The target was a GIY-YIG domain-containing protein from the Bacteroidota/Chlorobiota group.

Target sequence: MDAHIYILCSKSLNKFYTGSTELEPTKRLELHLNKVYGNEKFTSIANDWELYYQHLCSNIRQAKLIENHIKKMKSRVYIQNLKKYPEIMTKLLLRYPGSSR

Starting nanobody (VHH), numbered sequentially along the chain: QVQLVESGGGLVQPGGSLRLSCAASGFTSSILWMTWVRQAPGKGPEWIADIFPGFAWERDDSTKGRFTISRDNAKNTLYLQMTSLKPEDTALYYCTADTRVPGRPGALPSYRGPGTQVTVSS

All structures and shifts in binding described here were computed, and none was checked by experiment.

## Variant 1: Trp57Val

Trp57Val, in the binder's CDR2, was expected to give a weaker binder than the starting design. The tryptophan had rested against target Met73, whereas the valine variant could not be placed reliably on the target. A short, branched side chain probably could not replace the broad surface of the indole ring. The starting design remained the parent.

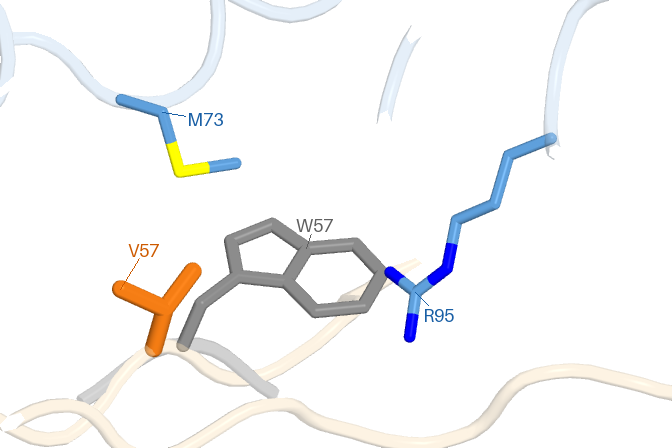
Trp57Val overlaid on the parent's pose near target Met73 and Arg95, with the old side chain gray, the new one orange and target residues blue. The close-ups each come from a single predicted structure, whose polar contacts are dashed; the discussion ignores those that don't recur across predictions.

## Variant 2: Pro53Lys

With Pro53Lys, also in CDR2, a stronger binder was expected. Proline had touched target Tyr85 and made a backbone hydrogen bond to target Asn81. Lysine kept only the Tyr85 contact, and the binder settled differently: its Phe52 moved from target Tyr78 and Asn81 to Tyr85, while its Leu32 left Tyr85.

Lysine's long hydrocarbon stem can lie along an aromatic ring, and removing the rigid proline may have let the loop find a better fit. This variant became the parent.

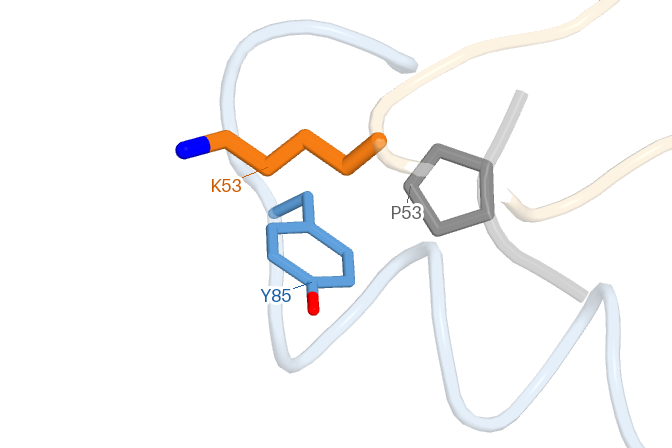
Pro53Lys beside target Tyr85.

## Variant 3: Lys53Pro/Phe55Ala

The CDR2 pair Lys53Pro/Phe55Ala was expected to weaken binding. Proline regained its backbone hydrogen bond to target Asn81, and the binder shifted again. Phe55 had lain against target Asn81 and Tyr85, but alanine met Met73 and Tyr78. Binder Phe52 traded target Tyr85 and Ile88 for His69 and Tyr78. The variant both undid a favorable change and removed a ring, so the cost of alanine alone was unclear. The parent kept Lys53 and Phe55.

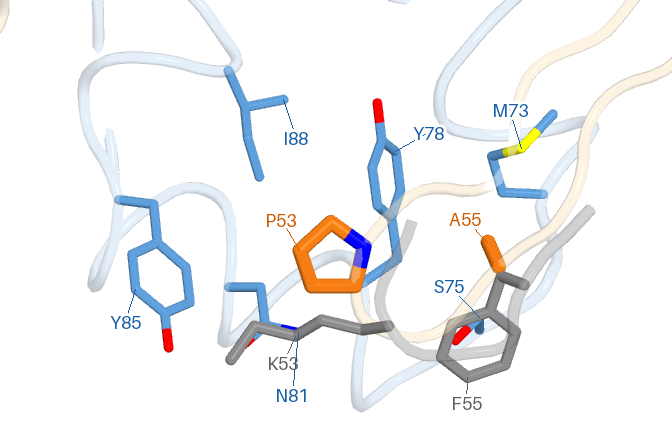
Lys53Pro/Phe55Ala, with the parent overlaid on the new pose, near target Met73, Tyr78, Asn81, Tyr85 and Ile88.

## Variant 4: Glu58Tyr

Glu58Tyr, in CDR2, was expected to make a stronger binder. Both side chains only grazed target Met73, so direct contacts did not explain the gain. Elsewhere, the binder's framework Trp47 reached target His69, and its Thr35 lost a hydrogen bond to target Arg95, suggesting a subtle adjustment of the interface. Tyr58 joined Lys53 in the parent.

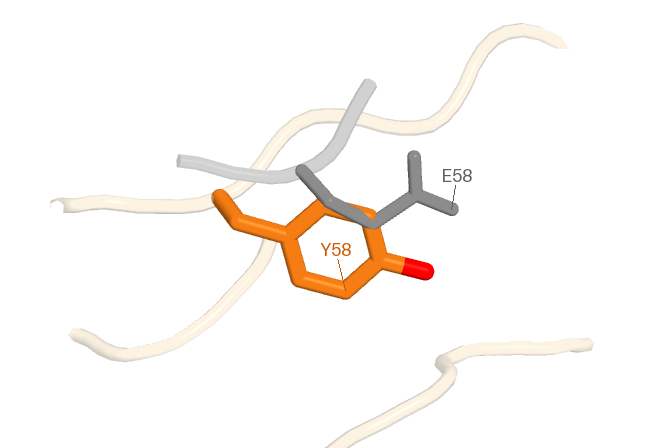
Glu58Tyr, with no target residue near enough to be drawn.

## Variant 5: Phe55His/Ser110Asp

A much weaker binder was expected from Phe55His/Ser110Asp, in CDR2 and CDR3. In the current parent, Phe55 lay against target Val77 and Asn81. Histidine hydrogen-bonded to Asn81 and touched target Tyr85 but left Val77, and binder Phe52 lost target Ile88. Ser110 had brushed target Lys91, whereas aspartate found no lasting partner.

The new hydrogen bond may not have repaid the lost nonpolar packing, although either change could have caused the decline. Neither was kept.

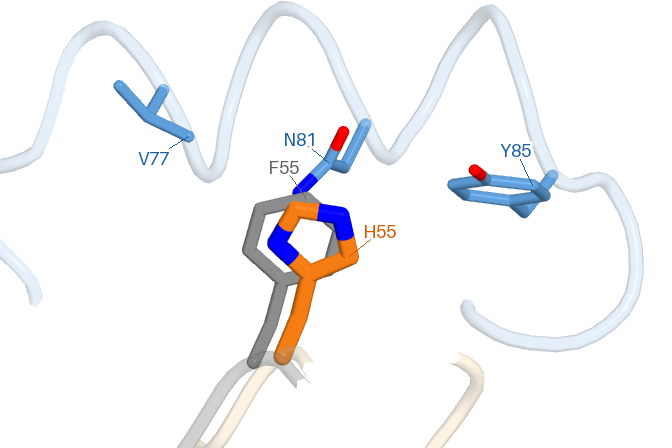
Phe55His with target Val77, Asn81 and Tyr85.

## Variant 6: Trp57Phe

The Trp57Phe variant was expected to be a far weaker binder and was set aside. The parent's Trp57 now spanned target Met73, Tyr78 and Ile88, and with phenylalanine no dependable model of the complex emerged. Together with the valine result, this suggested that being hydrophobic, or even aromatic, was not enough: the patch seemed to need the reach of tryptophan's two rings.

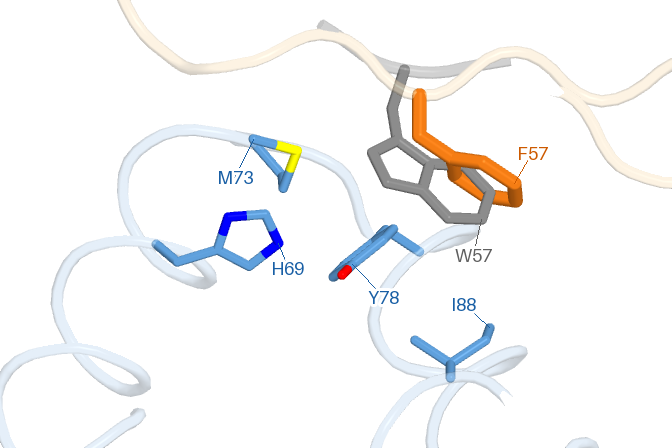
Trp57Phe overlaid on the parent's pose, with target His69, Met73, Tyr78 and Ile88.

## Variant 7: Phe52Met

Phe52Met, in CDR2, lowered the expected binding strength. Phenylalanine had sat against target Tyr85, Glu87 and Ile88. Methionine kept only Ile88 and added Tyr78 as the binder repositioned. Some contacts formed elsewhere, but binder Trp57 lost target Ile88 and binder Phe55 lost target Asn81. A flexible chain may have anchored this site less well than a flat ring, and the parent retained Phe52.

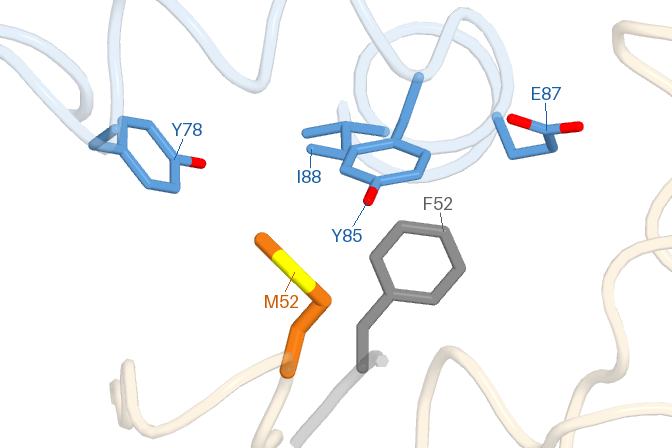
Phe52Met among target Tyr78, Tyr85, Glu87 and Ile88.

## Variant 8: Thr35Arg/Phe55Met

Thr35Arg/Phe55Met, spanning CDR1 and CDR2, was expected to be a much weaker binder. Thr35 had sat just within reach of target Lys91 and Arg95, and Phe55 had covered target Val77 and Asn81. The variant's placement was too uncertain to assign contacts. Arginine may have brought bulk and positive charge too near two basic residues, and methionine removed a ring, but their effects could not be separated. Both changes were dropped.

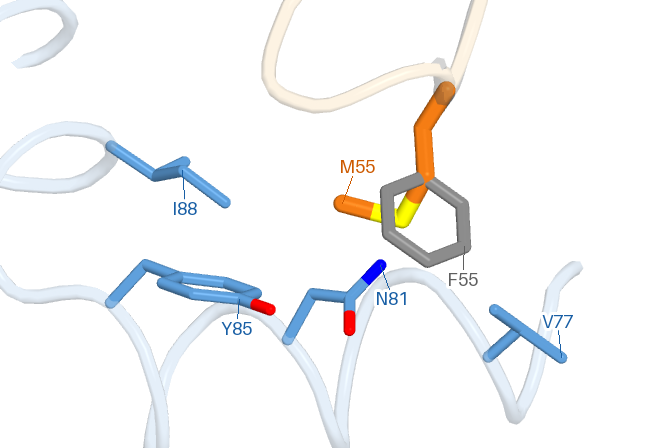
Phe55Met overlaid on the parent's pose near target Val77, Asn81, Tyr85 and Ile88.

## Variant 9: Phe52Asn

For Phe52Asn, the expectation was a far weaker binder. No convincing bound arrangement replaced the one in which the ring met target Tyr85, Glu87 and Ile88. Asparagine is small and polar, and burying its amide without hydrogen-bond partners is costly, which may explain why it fared worse than methionine. The parent was unchanged.

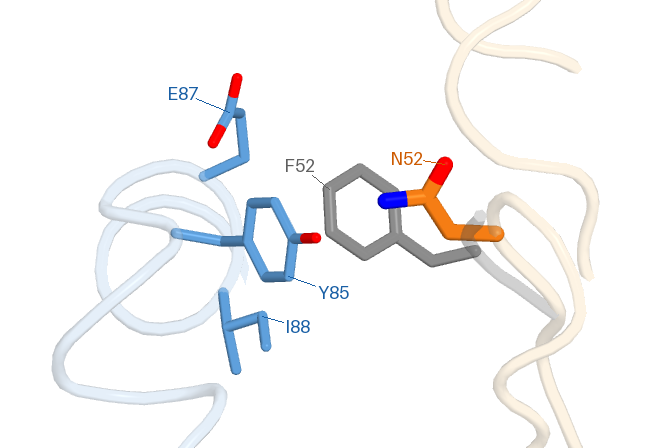
Phe52Asn overlaid on the parent's pose beside target Tyr85, Glu87 and Ile88.

## Variant 10: Asp50Tyr/Ala107Phe

Expected binding fell sharply with Asp50Tyr/Ala107Phe. Asp50 in CDR2 had formed a salt bridge with target Arg95, while Ala107 in CDR3 had only skimmed target Thr90. The variant could not be positioned with confidence. Tyrosine cannot supply the negative charge for that bridge, and phenylalanine may have crowded its site, so either could have been responsible. Neither was carried forward.

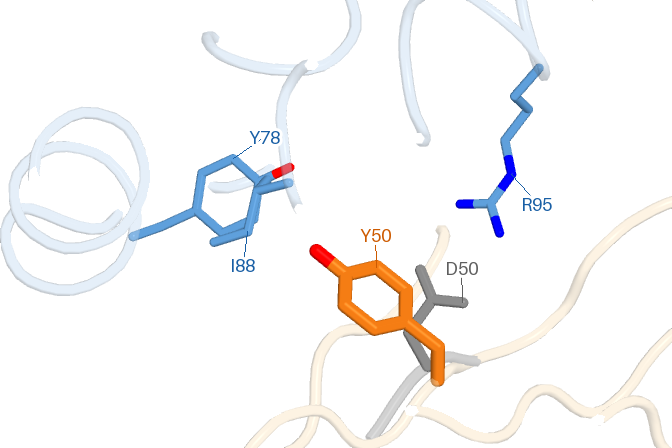
Asp50Tyr overlaid on the parent's pose, with target Tyr78, Ile88 and Arg95.

## Variant 11: Phe55Tyr

Phe55Tyr was expected to yield a weaker binder. Although it added only a hydroxyl group, the ring's packing against target Val77 and Asn81 dwindled to a glancing touch. The hydroxyl may have needed room or access to water, drawing the ring away from the surface. Phe55 stayed in the parent.

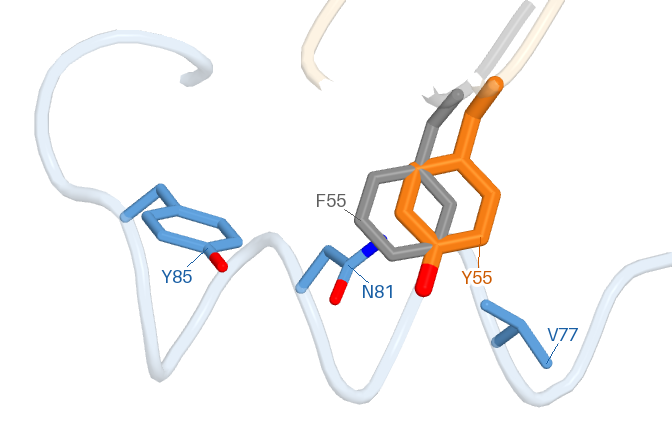
Phe55Tyr beside target Val77, Asn81 and Tyr85.

## Variant 12: Trp33Phe/Tyr58Phe

Trp33Phe/Tyr58Phe was expected to be a much stronger binder. In CDR1, Phe33 met the same target residues as tryptophan had: Glu87, Ile88 and Lys91. In CDR2, Phe58 remained at the fringe of target Met73. The new contacts appeared in CDR3, where binder Leu108 settled against target Thr90, Lys91 and Leu94.

A smaller ring at position 33 may have let CDR3 approach that helix, but the loss of the hydroxyl at position 58 could also have mattered. Neither change was tested alone, and both entered the parent.

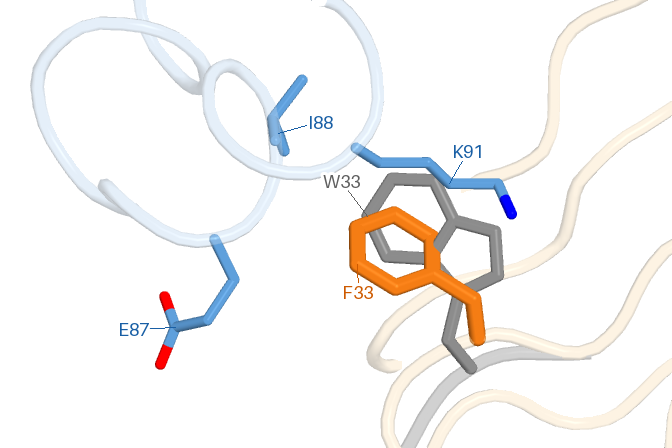
Trp33Phe with target Glu87, Ile88 and Lys91.

## Variant 13: Arg100Asn

Arg100Asn, in CDR3, left expected binding about the same. Arginine had leaned on target Glu87 and formed a salt bridge with it, while asparagine made no persistent contact. The bridge apparently added little, perhaps because pairing the charges scarcely repaid the cost of taking them out of water. The parent kept Arg100.

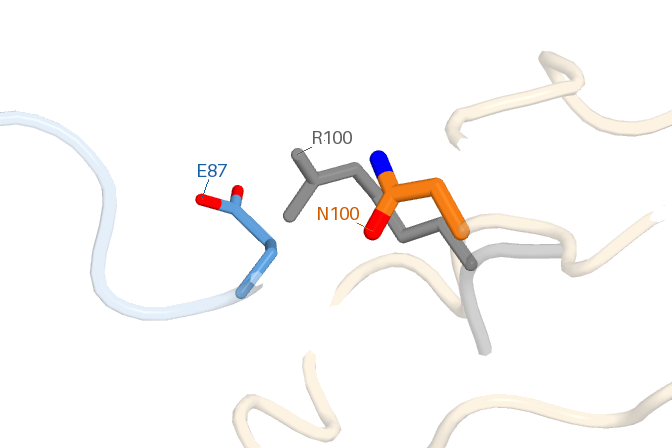
Arg100Asn near target Glu87.

## Variant 14: Arg100Lys

The Arg100Lys variant was expected to bind about as well as the parent. Lysine preserved the positive charge but did not hold on to target Glu87. Both a neutral and a charged replacement had thus lost the bridge without a clear penalty, suggesting that it was dispensable. The change was not adopted.

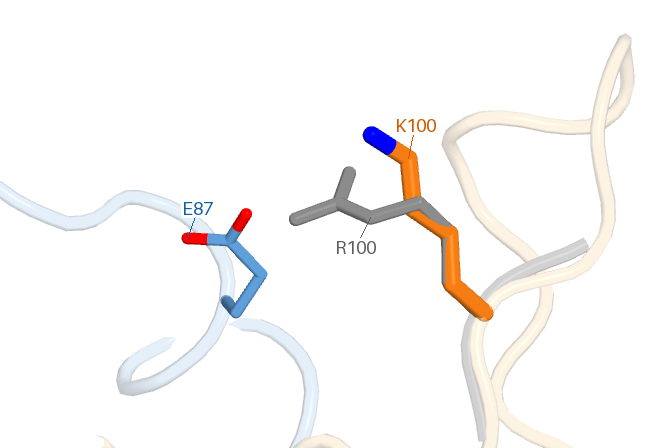
Arg100Lys near target Glu87.

## Variant 15: Phe52Leu

A weaker binder was expected from Phe52Leu. Leucine maintained contact with target Tyr85 and Ile88 but not Glu87, and binder Leu108 lost target Leu94. Like methionine, it seemed to supply some of the nonpolar surface needed here without matching the ring's breadth. Phe52 was retained.

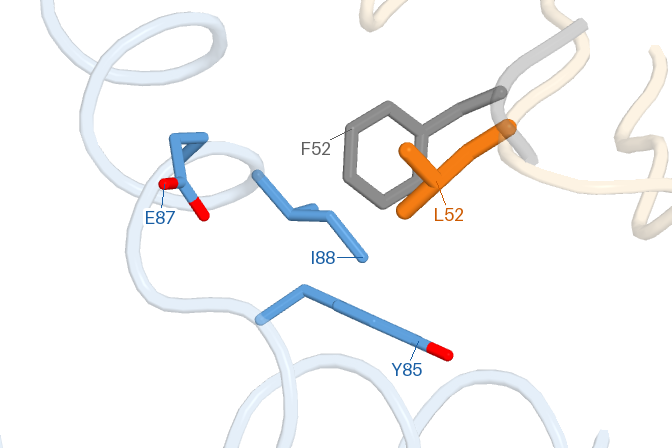
Phe52Leu among target Tyr85, Glu87 and Ile88.

## Variant 16: Phe55Val

Phe55Val was expected to make a weaker binder and was not kept. Valine lost target Val77 and only brushed Asn81, probably because it was too short. Since tyrosine had also loosened these contacts, the site appeared to favor both reach and a nonpolar tip.

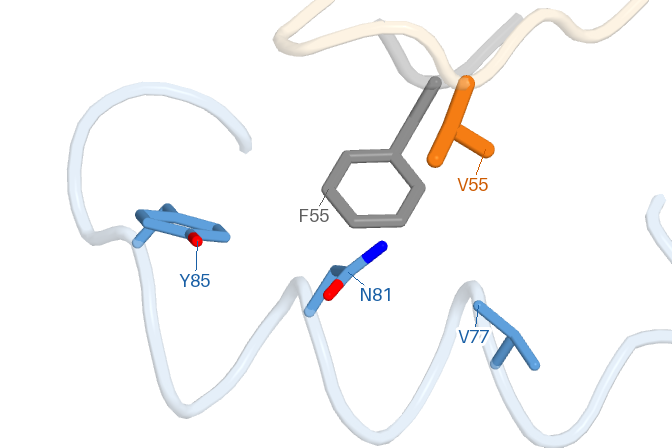
Phe55Val beside target Val77, Asn81 and Tyr85.

## What the predictions favored

The best design was variant 12, which differed from the start by Trp33Phe/Pro53Lys/Glu58Phe. It was expected to be a far stronger binder than the starting nanobody, and its interface was modelled with confidence.

Final sequence: QVQLVESGGGLVQPGGSLRLSCAASGFTSSILFMTWVRQAPGKGPEWIADIFKGFAWFRDDSTKGRFTISRDNAKNTLYLQMTSLKPEDTALYYCTADTRVPGRPGALPSYRGPGTQVTVSS

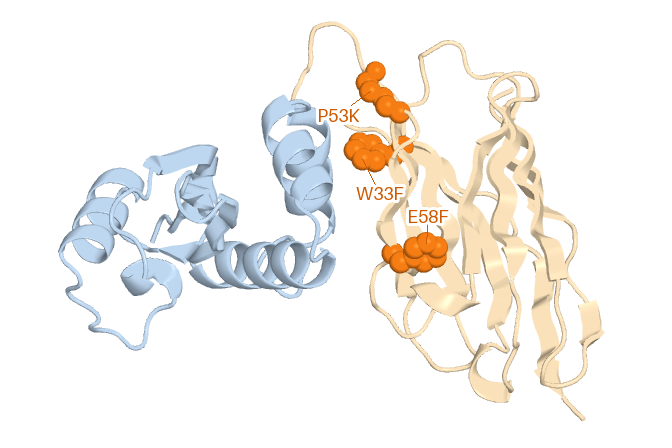
The final complex, with the target pale blue, the binder pale orange and the side chains changed by Trp33Phe/Pro53Lys/Glu58Phe as orange spheres.

The predictions favored an aromatic core in the binder's CDR2: Phe52 against target Tyr85, Glu87 and Ile88, Phe55 against Val77 and Asn81, and the larger Trp57 across Met73, Tyr78 and Ile88. Lysine was preferred to proline at binder position 53, beside target Tyr85. Binder Phe33 and Phe58 were favored as a pair, accompanied by Leu108 packing against target Thr90, Lys91 and Leu94.

Around this core, binder Asp50, Asp61 and Asp98 formed salt bridges with target Arg95, Lys74 and Lys91, respectively, although none was tested alone. Binder Arg100 tolerated both replacements, and binder Arg59 remained near target Lys72, a possible repulsion that went untested.

The predictions argued against smaller side chains at binder position 57, nonaromatic and especially polar ones at 52, and a shorter or hydroxyl-tipped one at 55. With less certainty, because each came with a second change, they also discouraged placing arginine at 35 and replacing the acid at 50.